User: The target is 8-oxo-dGTP diphosphatase from Legionella.

Target sequence: MNVAVAVIIDAEKRVLITRRPEQASYGGLWEFPGGKLELGESPVSALMREIKEEVGLDVIDCDFLGNVHYTYDQCEVNLLIYHVTHFTGHATCRESQMDLCWADLVSLPQFEFPAANMSIIHMIRQKLYSEEMA

Starting minibinder: SEERRREDINFLQRLLRFLGRRIAAHRRATERAEEASRDGSLSDAQKQKARQDAQDAGGQVRIVSQLAAFYRREIRSQ

Predicted starting complex, target first:
Amino acid sequence: MNVAVAVIIDAEKRVLITRRPEQASYGGLWEFPGGKLELGESPVSALMREIKEEVGLDVIDCDFLGNVHYTYDQCEVNLLIYHVTHFTGHATCRESQMDLCWADLVSLPQFEFPAANMSIIHMIRQKLYSEEMA
Amino acid sequence: SEERRREDINFLQRLLRFLGRRIAAHRRATERAEEASRDGSLSDAQKQKARQDAQDAGGQVRIVSQLAAFYRREIRSQ
Repeated sequence: MNVAVAVIIDAEKRVLITRRPEQASYGGLWEFPGGKLELGESPVSALMREIKEEVGLDVIDCDFLGNVHYTYDQCEVNLLIYHVTHFTGHATCRESQMDLCWADLVSLPQFEFPAANMSIIHMIRQKLYSEEMA
Repeated sequence: SEERRREDINFLQRLLRFLGRRIAAHRRATERAEEASRDGSLSDAQKQKARQDAQDAGGQVRIVSQLAAFYRREIRSQ
């Protein structure tokens, strides 16, 4: 199963995260917006579609950052992580999310995430921090 | 850089707290799976679910342990 995941960073070096509904698996924890690829859909197309649907942003440009692969409930999950470098619009919770937040990159680790999403935070720190923080 | 080192230490501390919670969750799930395996009133599906939950919890421990080990090494090398 392939999932496109967006690391959306604004001009103030803040990253967009959303909060899972209480009834969902890991309810109340934070995550990066994204979703499953549809049949025949490219990862970038899925990213643009899901971000518009979930938070109302129009993704203009993105770069592939890496992947996070893990097994859950005997299902292989492959997170395809994209750094969104340009977008337009104003982020709002457009689906079942409880909340959203533009979190400072340095404050990002203080939020509670599922374990696989901690790997995304690691990827941000490894690949983006020196460029964004220098 | 000194700022990067400070941030790495802070992140490692959060990883270690999170890891402690994941280890406790894995221990509890493992205990439930062992109890389920001996419970004659449970279906094969219920026993399999308990084993799968323990495996998933173990996977989360492995992910966070590897991240913590990485930051431990980075901090020592700075």

Expert: All structures and effects on binding discussed here are computed, not measured.

User: The binder's Gln60 hydrogen-bonds to the target's Tyr26 and rests against it and Ala115. Lysine in its place would impair predicted recognition. True?

Expert: True, recognition is predicted to suffer. The mutant has no reliable pose, so contacts cannot say why. The starting design remains the reference, the best so far.

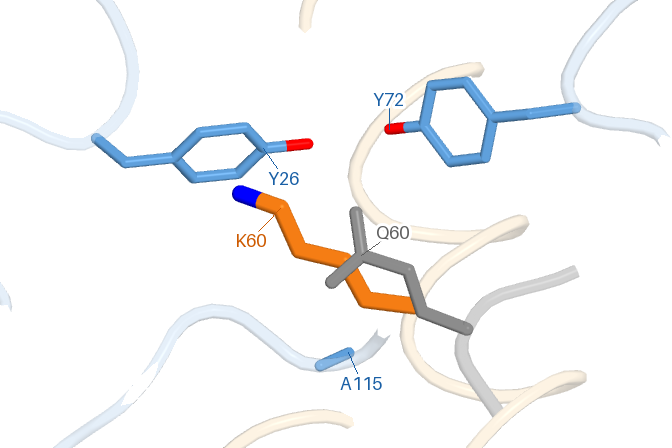
Lysine (orange) in place of Gln60 (gray), with target Tyr26, Tyr72 and Ala115 in blue. The close-ups each come from a single predicted structure, whose polar contacts are dashed; the description keeps to bonds found in a majority of the models.

User: Any predicted binding penalty from phenylalanine in place of that same Gln60?

Expert: Yes, a penalty is predicted. Its placement is uncertain, but a bulky ring may be a poor substitute for a polar tip.

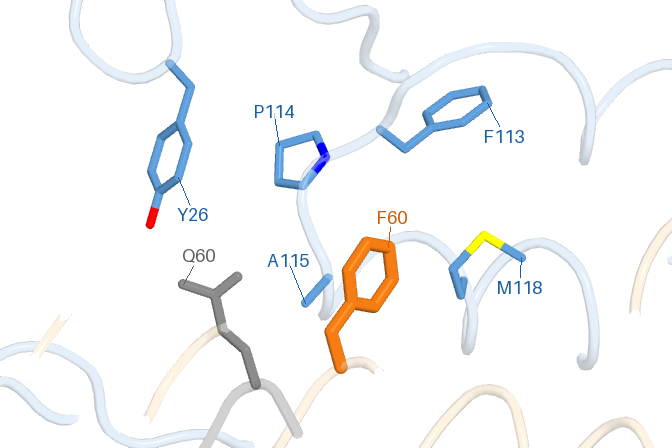
Phenylalanine in place of Gln60, near target Tyr26, Pro114 and Ala115.

User: The binder's Glu3 has no lasting contact with the target. What happens to binding with aspartate there?

Expert: It is expected to stay put, so Glu3 remains. Aspartate makes no steady contact either, which probably explains the tolerance. Elsewhere, binder Tyr71 gains a hydrogen bond to target Gln126, while binder Gln52 stops packing against target Gln74.

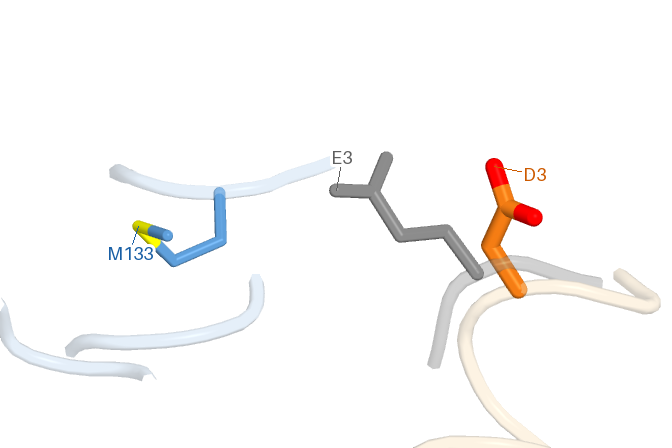
Aspartate in place of Glu3, with target Met133.

User: Judge arginine in place of Gln60, beside the target's Tyr26 and Ala115: does modelled binding drop?

Expert: Yes, modelled binding drops. No dependable pose emerges, but together with lysine this suggests that positive charge is unwelcome here.

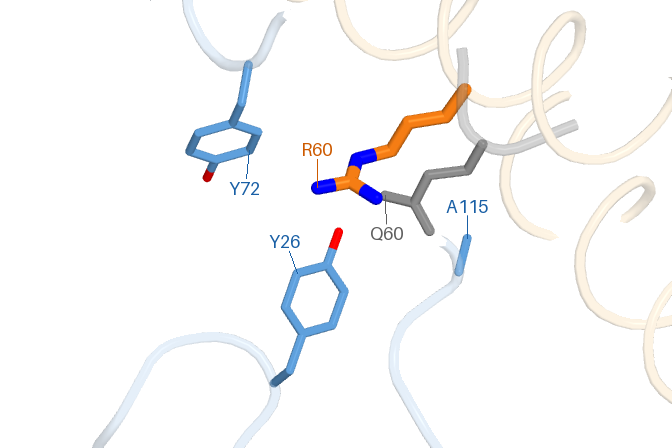
Arginine in place of Gln60, overlaid on the reference pose by target Tyr26, Tyr72 and Ala115.

User: The binder's Phe11, on its first helix, lies against target Pro109, Met118, Ile121 and Arg125. Aspartate there would impair predicted recognition. True?

Expert: True, the prediction is poorer recognition. The mutant cannot be placed reliably; presumably a short, charged side chain cannot cover this largely greasy patch.

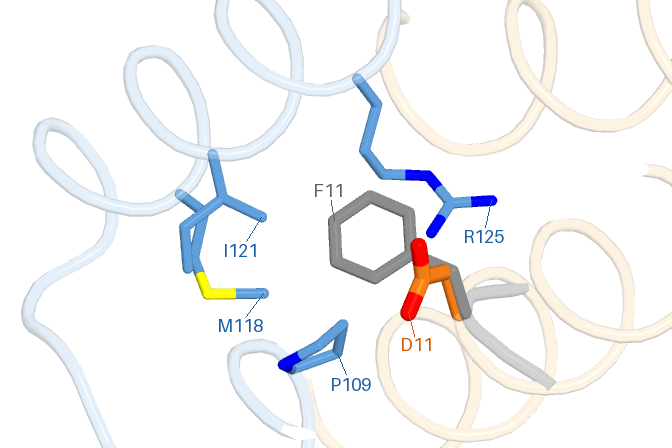
Aspartate in place of Phe11, overlaid on the reference pose by target Pro109, Met118, Ile121 and Arg125.

User: Any predicted penalty from glutamate in place of Gln60, the hydrogen-bond partner of target Tyr26?

Expert: None; it's a predicted bonus, and this mutant becomes the reference. Glu60 still touches Tyr26 and Ala115, though without the hydrogen bond. Ala115 begins a target helix, where exposed backbone amides may favor a negative charge.

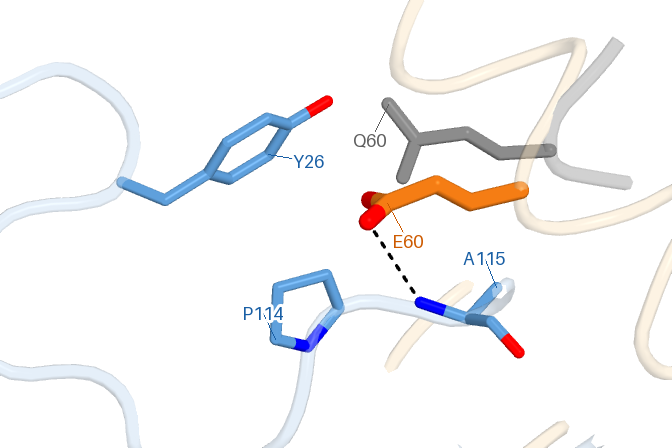
Glutamate in place of Gln60, near target Tyr26, Pro114 and Ala115.

User: What happens with glutamate in place of Phe11, which now contacts target Pro109, Ile121 and Arg125?

Expert: Predicted binding goes down sharply, and the pose is unsettled. Both acids fare poorly despite nearby Arg125, suggesting that nonpolar coverage matters more here than charge pairing.

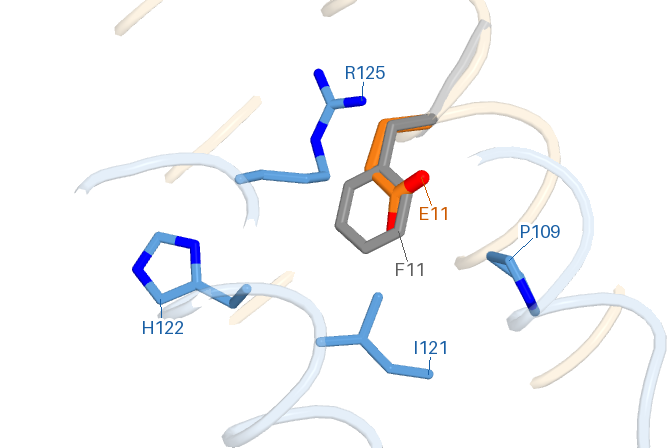
Glutamate in place of Phe11, overlaid on the reference pose by target Pro109, Ile121 and Arg125.

User: The binder's Asp8 forms a salt bridge with target Arg125. Judge valine in its place: does modelled binding drop?

Expert: Yes, it drops in the prediction. Valine only grazes Arg125 and has no charge to offer, so the missing salt bridge is the likely cost.

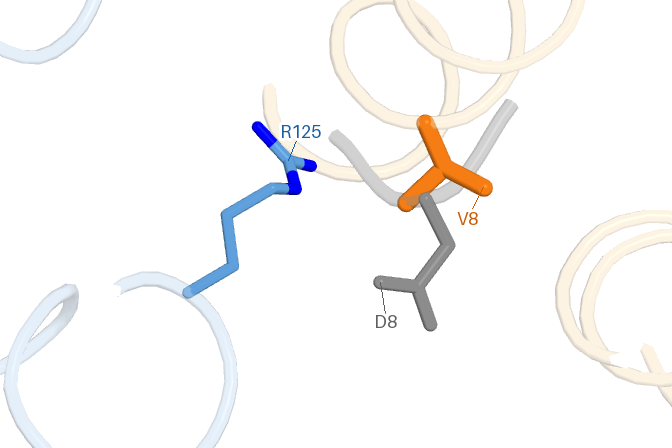
Valine in place of Asp8, beside target Arg125.

User: Leu67, on the binder's second helix, sits against target Met118 and His122. Asparagine there would impair predicted recognition. True?

Expert: True, predicted recognition is severely impaired. There is no trustworthy pose, but a small polar amide probably cannot reproduce leucine's hydrophobic fit.

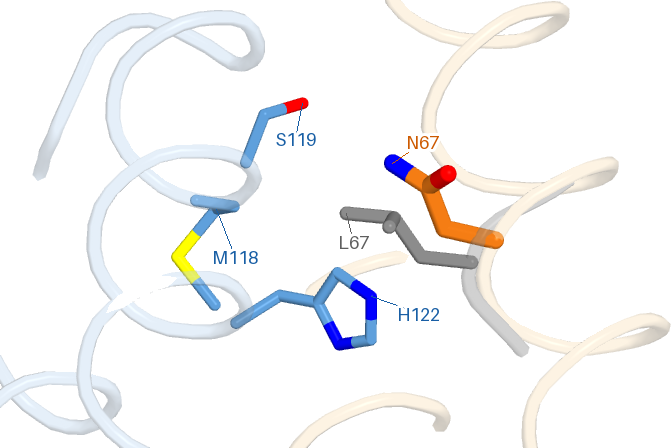
Asparagine in place of Leu67, overlaid on the reference pose by target Met118, Ser119 and His122.

User: Any predicted penalty from tyrosine in place of Arg14, which leans on target Pro109 and Gln110?

Expert: None; the computed effect is a bonus, and Tyr14 joins Glu60 in the reference. It meets target Pro109 and Met118 and hydrogen-bonds to the backbone of Phe111. A ring with a polar tip seems suited to this boundary between helix and loop, although binder Ile63 loses contact with target Ala115.

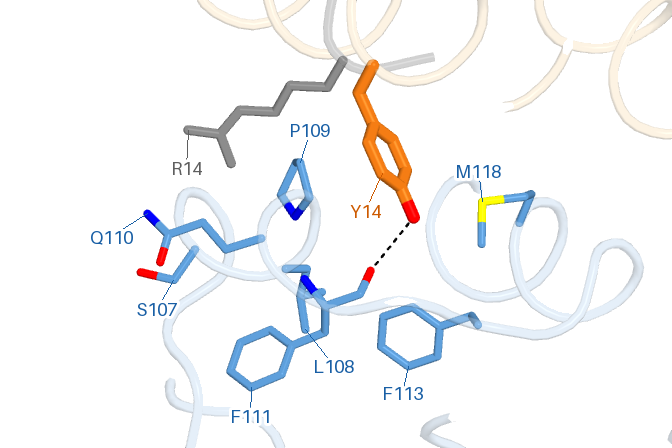
Tyrosine in place of Arg14, near target Pro109, Gln110, Phe111 and Met118.

User: What happens with tyrosine in place of Leu67, next to target Met118 and His122?

Expert: Binding is expected to fall steeply. Yet tyrosine keeps both contacts and adds a hydrogen bond to target Ser119. Binder Val64 loses touch with target Ala115, hinting that the larger ring shifts the helix, but the contacts do not fully explain the loss.

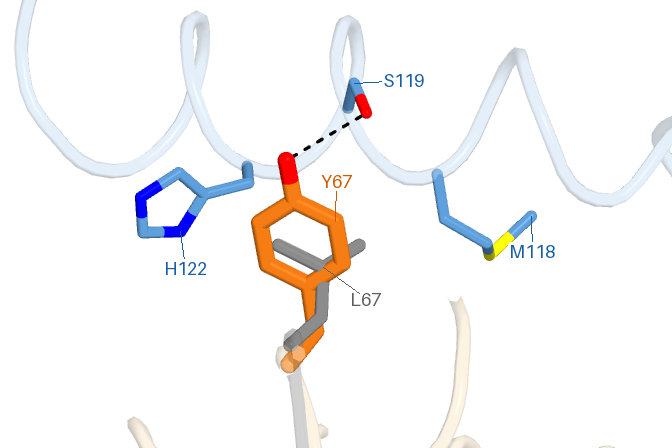
Tyrosine in place of Leu67, near target Met118, Ser119 and His122.

User: The binder's Glu7 has a backbone hydrogen bond with target Arg125, and both touches and hydrogen-bonds to Tyr129. Judge aspartate there: does modelled binding drop?

Expert: No, modelled binding holds steady, and the reference keeps Glu7. Aspartate preserves both hydrogen bonds, so the packing it loses against Tyr129 appears dispensable.

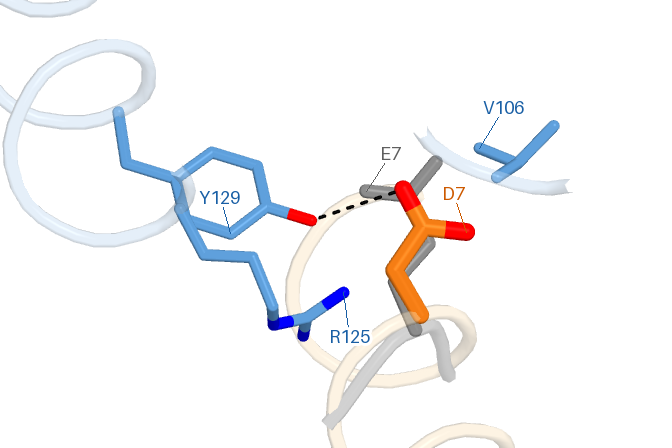
Aspartate in place of Glu7, near target Val106, Arg125 and Tyr129.

User: Phenylalanine in place of Leu67, against target Met118 and His122, would impair predicted recognition. True?

Expert: True, the predicted loss is large, with no convincing pose. Taken with asparagine and tyrosine, this suggests that the site needs leucine's size and shape as well as its greasiness.

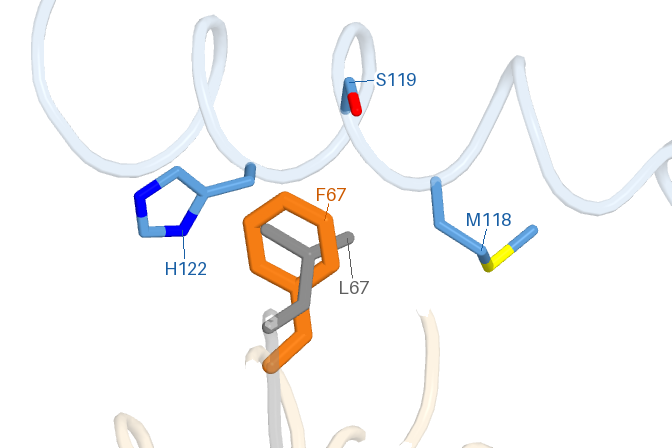
Phenylalanine in place of Leu67, near target Met118, Ser119 and His122.

User: Any predicted penalty from leucine in place of Ile63, which currently touches target Ala116?

Expert: None predicted, and no bonus either, so Ile63 stays. Leucine also touches Ala116 and seems an adequate stand-in, though binder Val64 loses its contact with target Ala115.

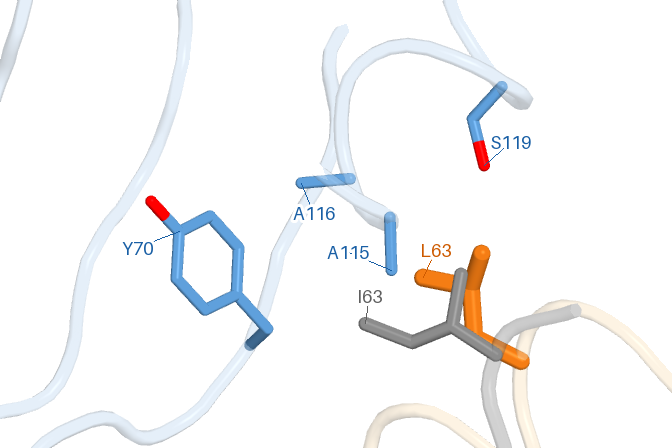
Leucine in place of Ile63, near target Tyr70, Ala115 and Ala116.

User: The binder's Asp56 rests on target Tyr72 and hydrogen-bonds to the backbone of Asp73, close to that residue's negative charge. What happens with leucine there?

Expert: Computed binding goes down. Leucine retains the Tyr72 contact but loses the hydrogen bond, which apparently outweighs any relief from repulsion.

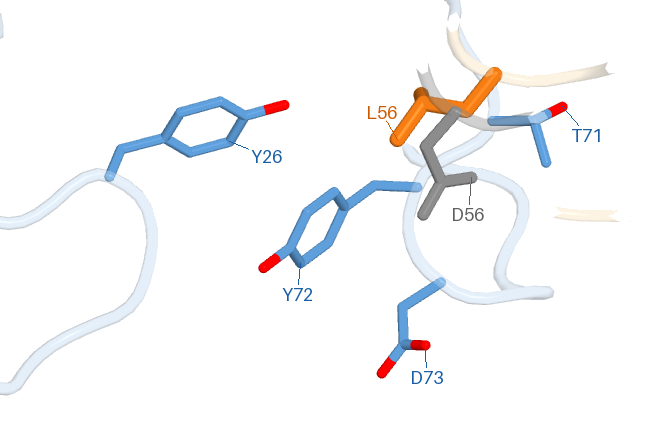
Leucine in place of Asp56, near target Tyr72 and Asp73.

User: Judge alanine in place of Phe18, which contacts target Ala115 and Met118: does modelled binding drop?

Expert: No, modelled binding climbs substantially, and Ala18 enters the reference. It still touches Met118. Binder Arg22 gains a hydrogen bond to the target backbone at Phe113, while binder Glu60 gains one at Ala115 and settles against Tyr26. The ring may have been holding these partners apart.

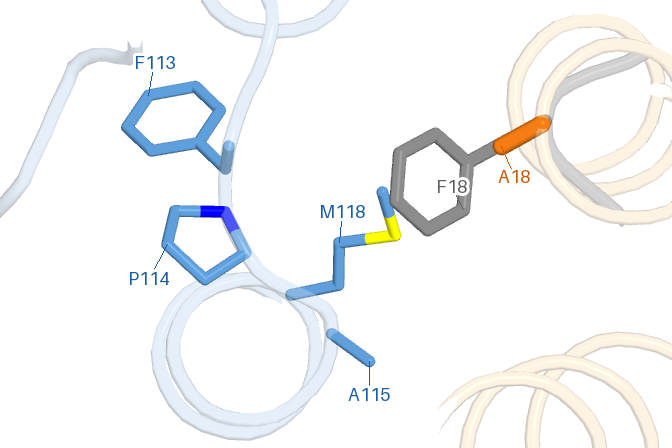
Alanine in place of Phe18, near target Phe113, Pro114, Ala115 and Met118.

User: Tryptophan in place of Leu15, which lies against target Met118, would impair predicted recognition. True?

Expert: True, recognition is predicted to be far poorer. Tryptophan reaches target Ile121 as well as Met118. Nearby, binder Glu7 trades its backbone hydrogen bond with target Arg125 for a salt bridge, and binder Arg4 leaves target Tyr129. The added bulk may displace the first helix.

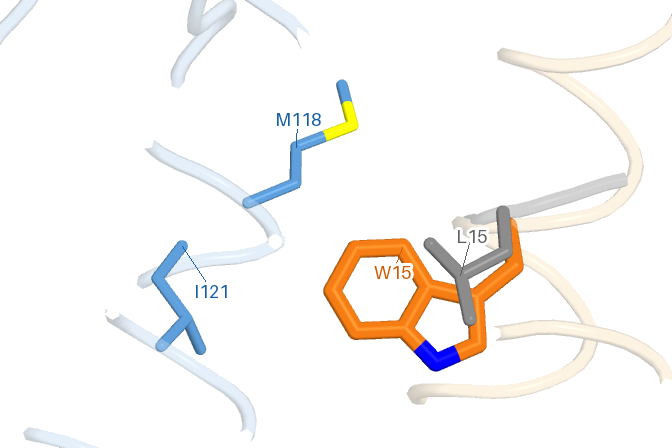
Tryptophan in place of Leu15, near target Met118 and Ile121.

User: The binder's Glu60 now touches target Tyr26 and Ala115, hydrogen-bonding to the former and to the latter's backbone. Any predicted penalty from isoleucine there?

Expert: Yes, a heavy predicted penalty. Isoleucine merely brushes Ala115 and makes neither bond. Binder Tyr14 and Arg22 also lose their hydrogen bonds to the target backbone, suggesting that Glu60 steadies a wider network.

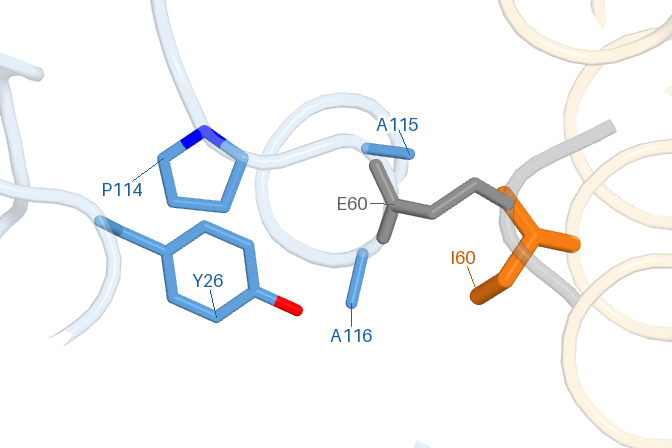
Isoleucine in place of Glu60, near target Tyr26, Pro114 and Ala115.

User: Which design ranks best overall?

Expert: The one with tyrosine in place of Arg14, alanine in place of Phe18 and glutamate in place of Gln60. Its predicted binding is far better than the start's, and its interface is modelled with confidence.

Its sequence: SEERRREDINFLQYLLRALGRRIAAHRRATERAEEASRDGSLSDAQKQKARQDAQDAGGEVRIVSQLAAFYRREIRSQ

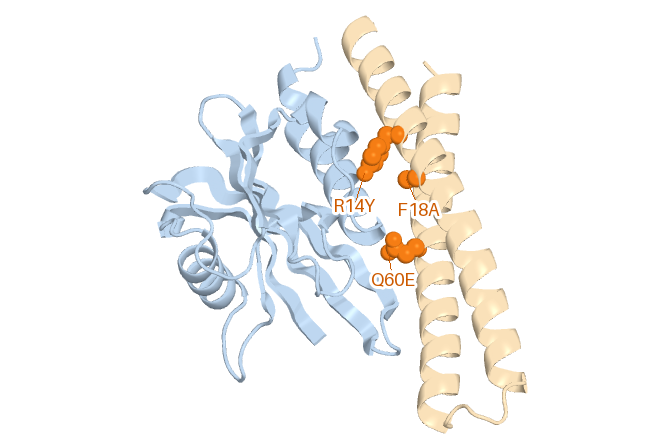
The whole complex, with the target pale blue, the binder pale orange and the replaced side chains as orange spheres.

User: What does this target want from a binder?

Expert: The predictions favor nonpolar coverage of target Pro109, Met118, Ile121 and His122, supplied by phenylalanine at binder position 11, tyrosine at 14 and leucines at 15 and 67. They prefer a small residue at 18, apparently to let the binder reach the target backbone from Phe111 to Ala115, where its Tyr14, Arg22 and Glu60 make hydrogen bonds. They also favor aspartate at 8 to pair with target Arg125, and at 56 to meet the backbone of target Asp73.

Conservative replacements at binder positions 3, 7 and 63 make little computed difference. The predictions argue against acids at 11, large rings at 15, 18 or 67, asparagine at 67, positive or nonpolar side chains at 60, and trading the polar contacts at 8 or 56 for greasy ones.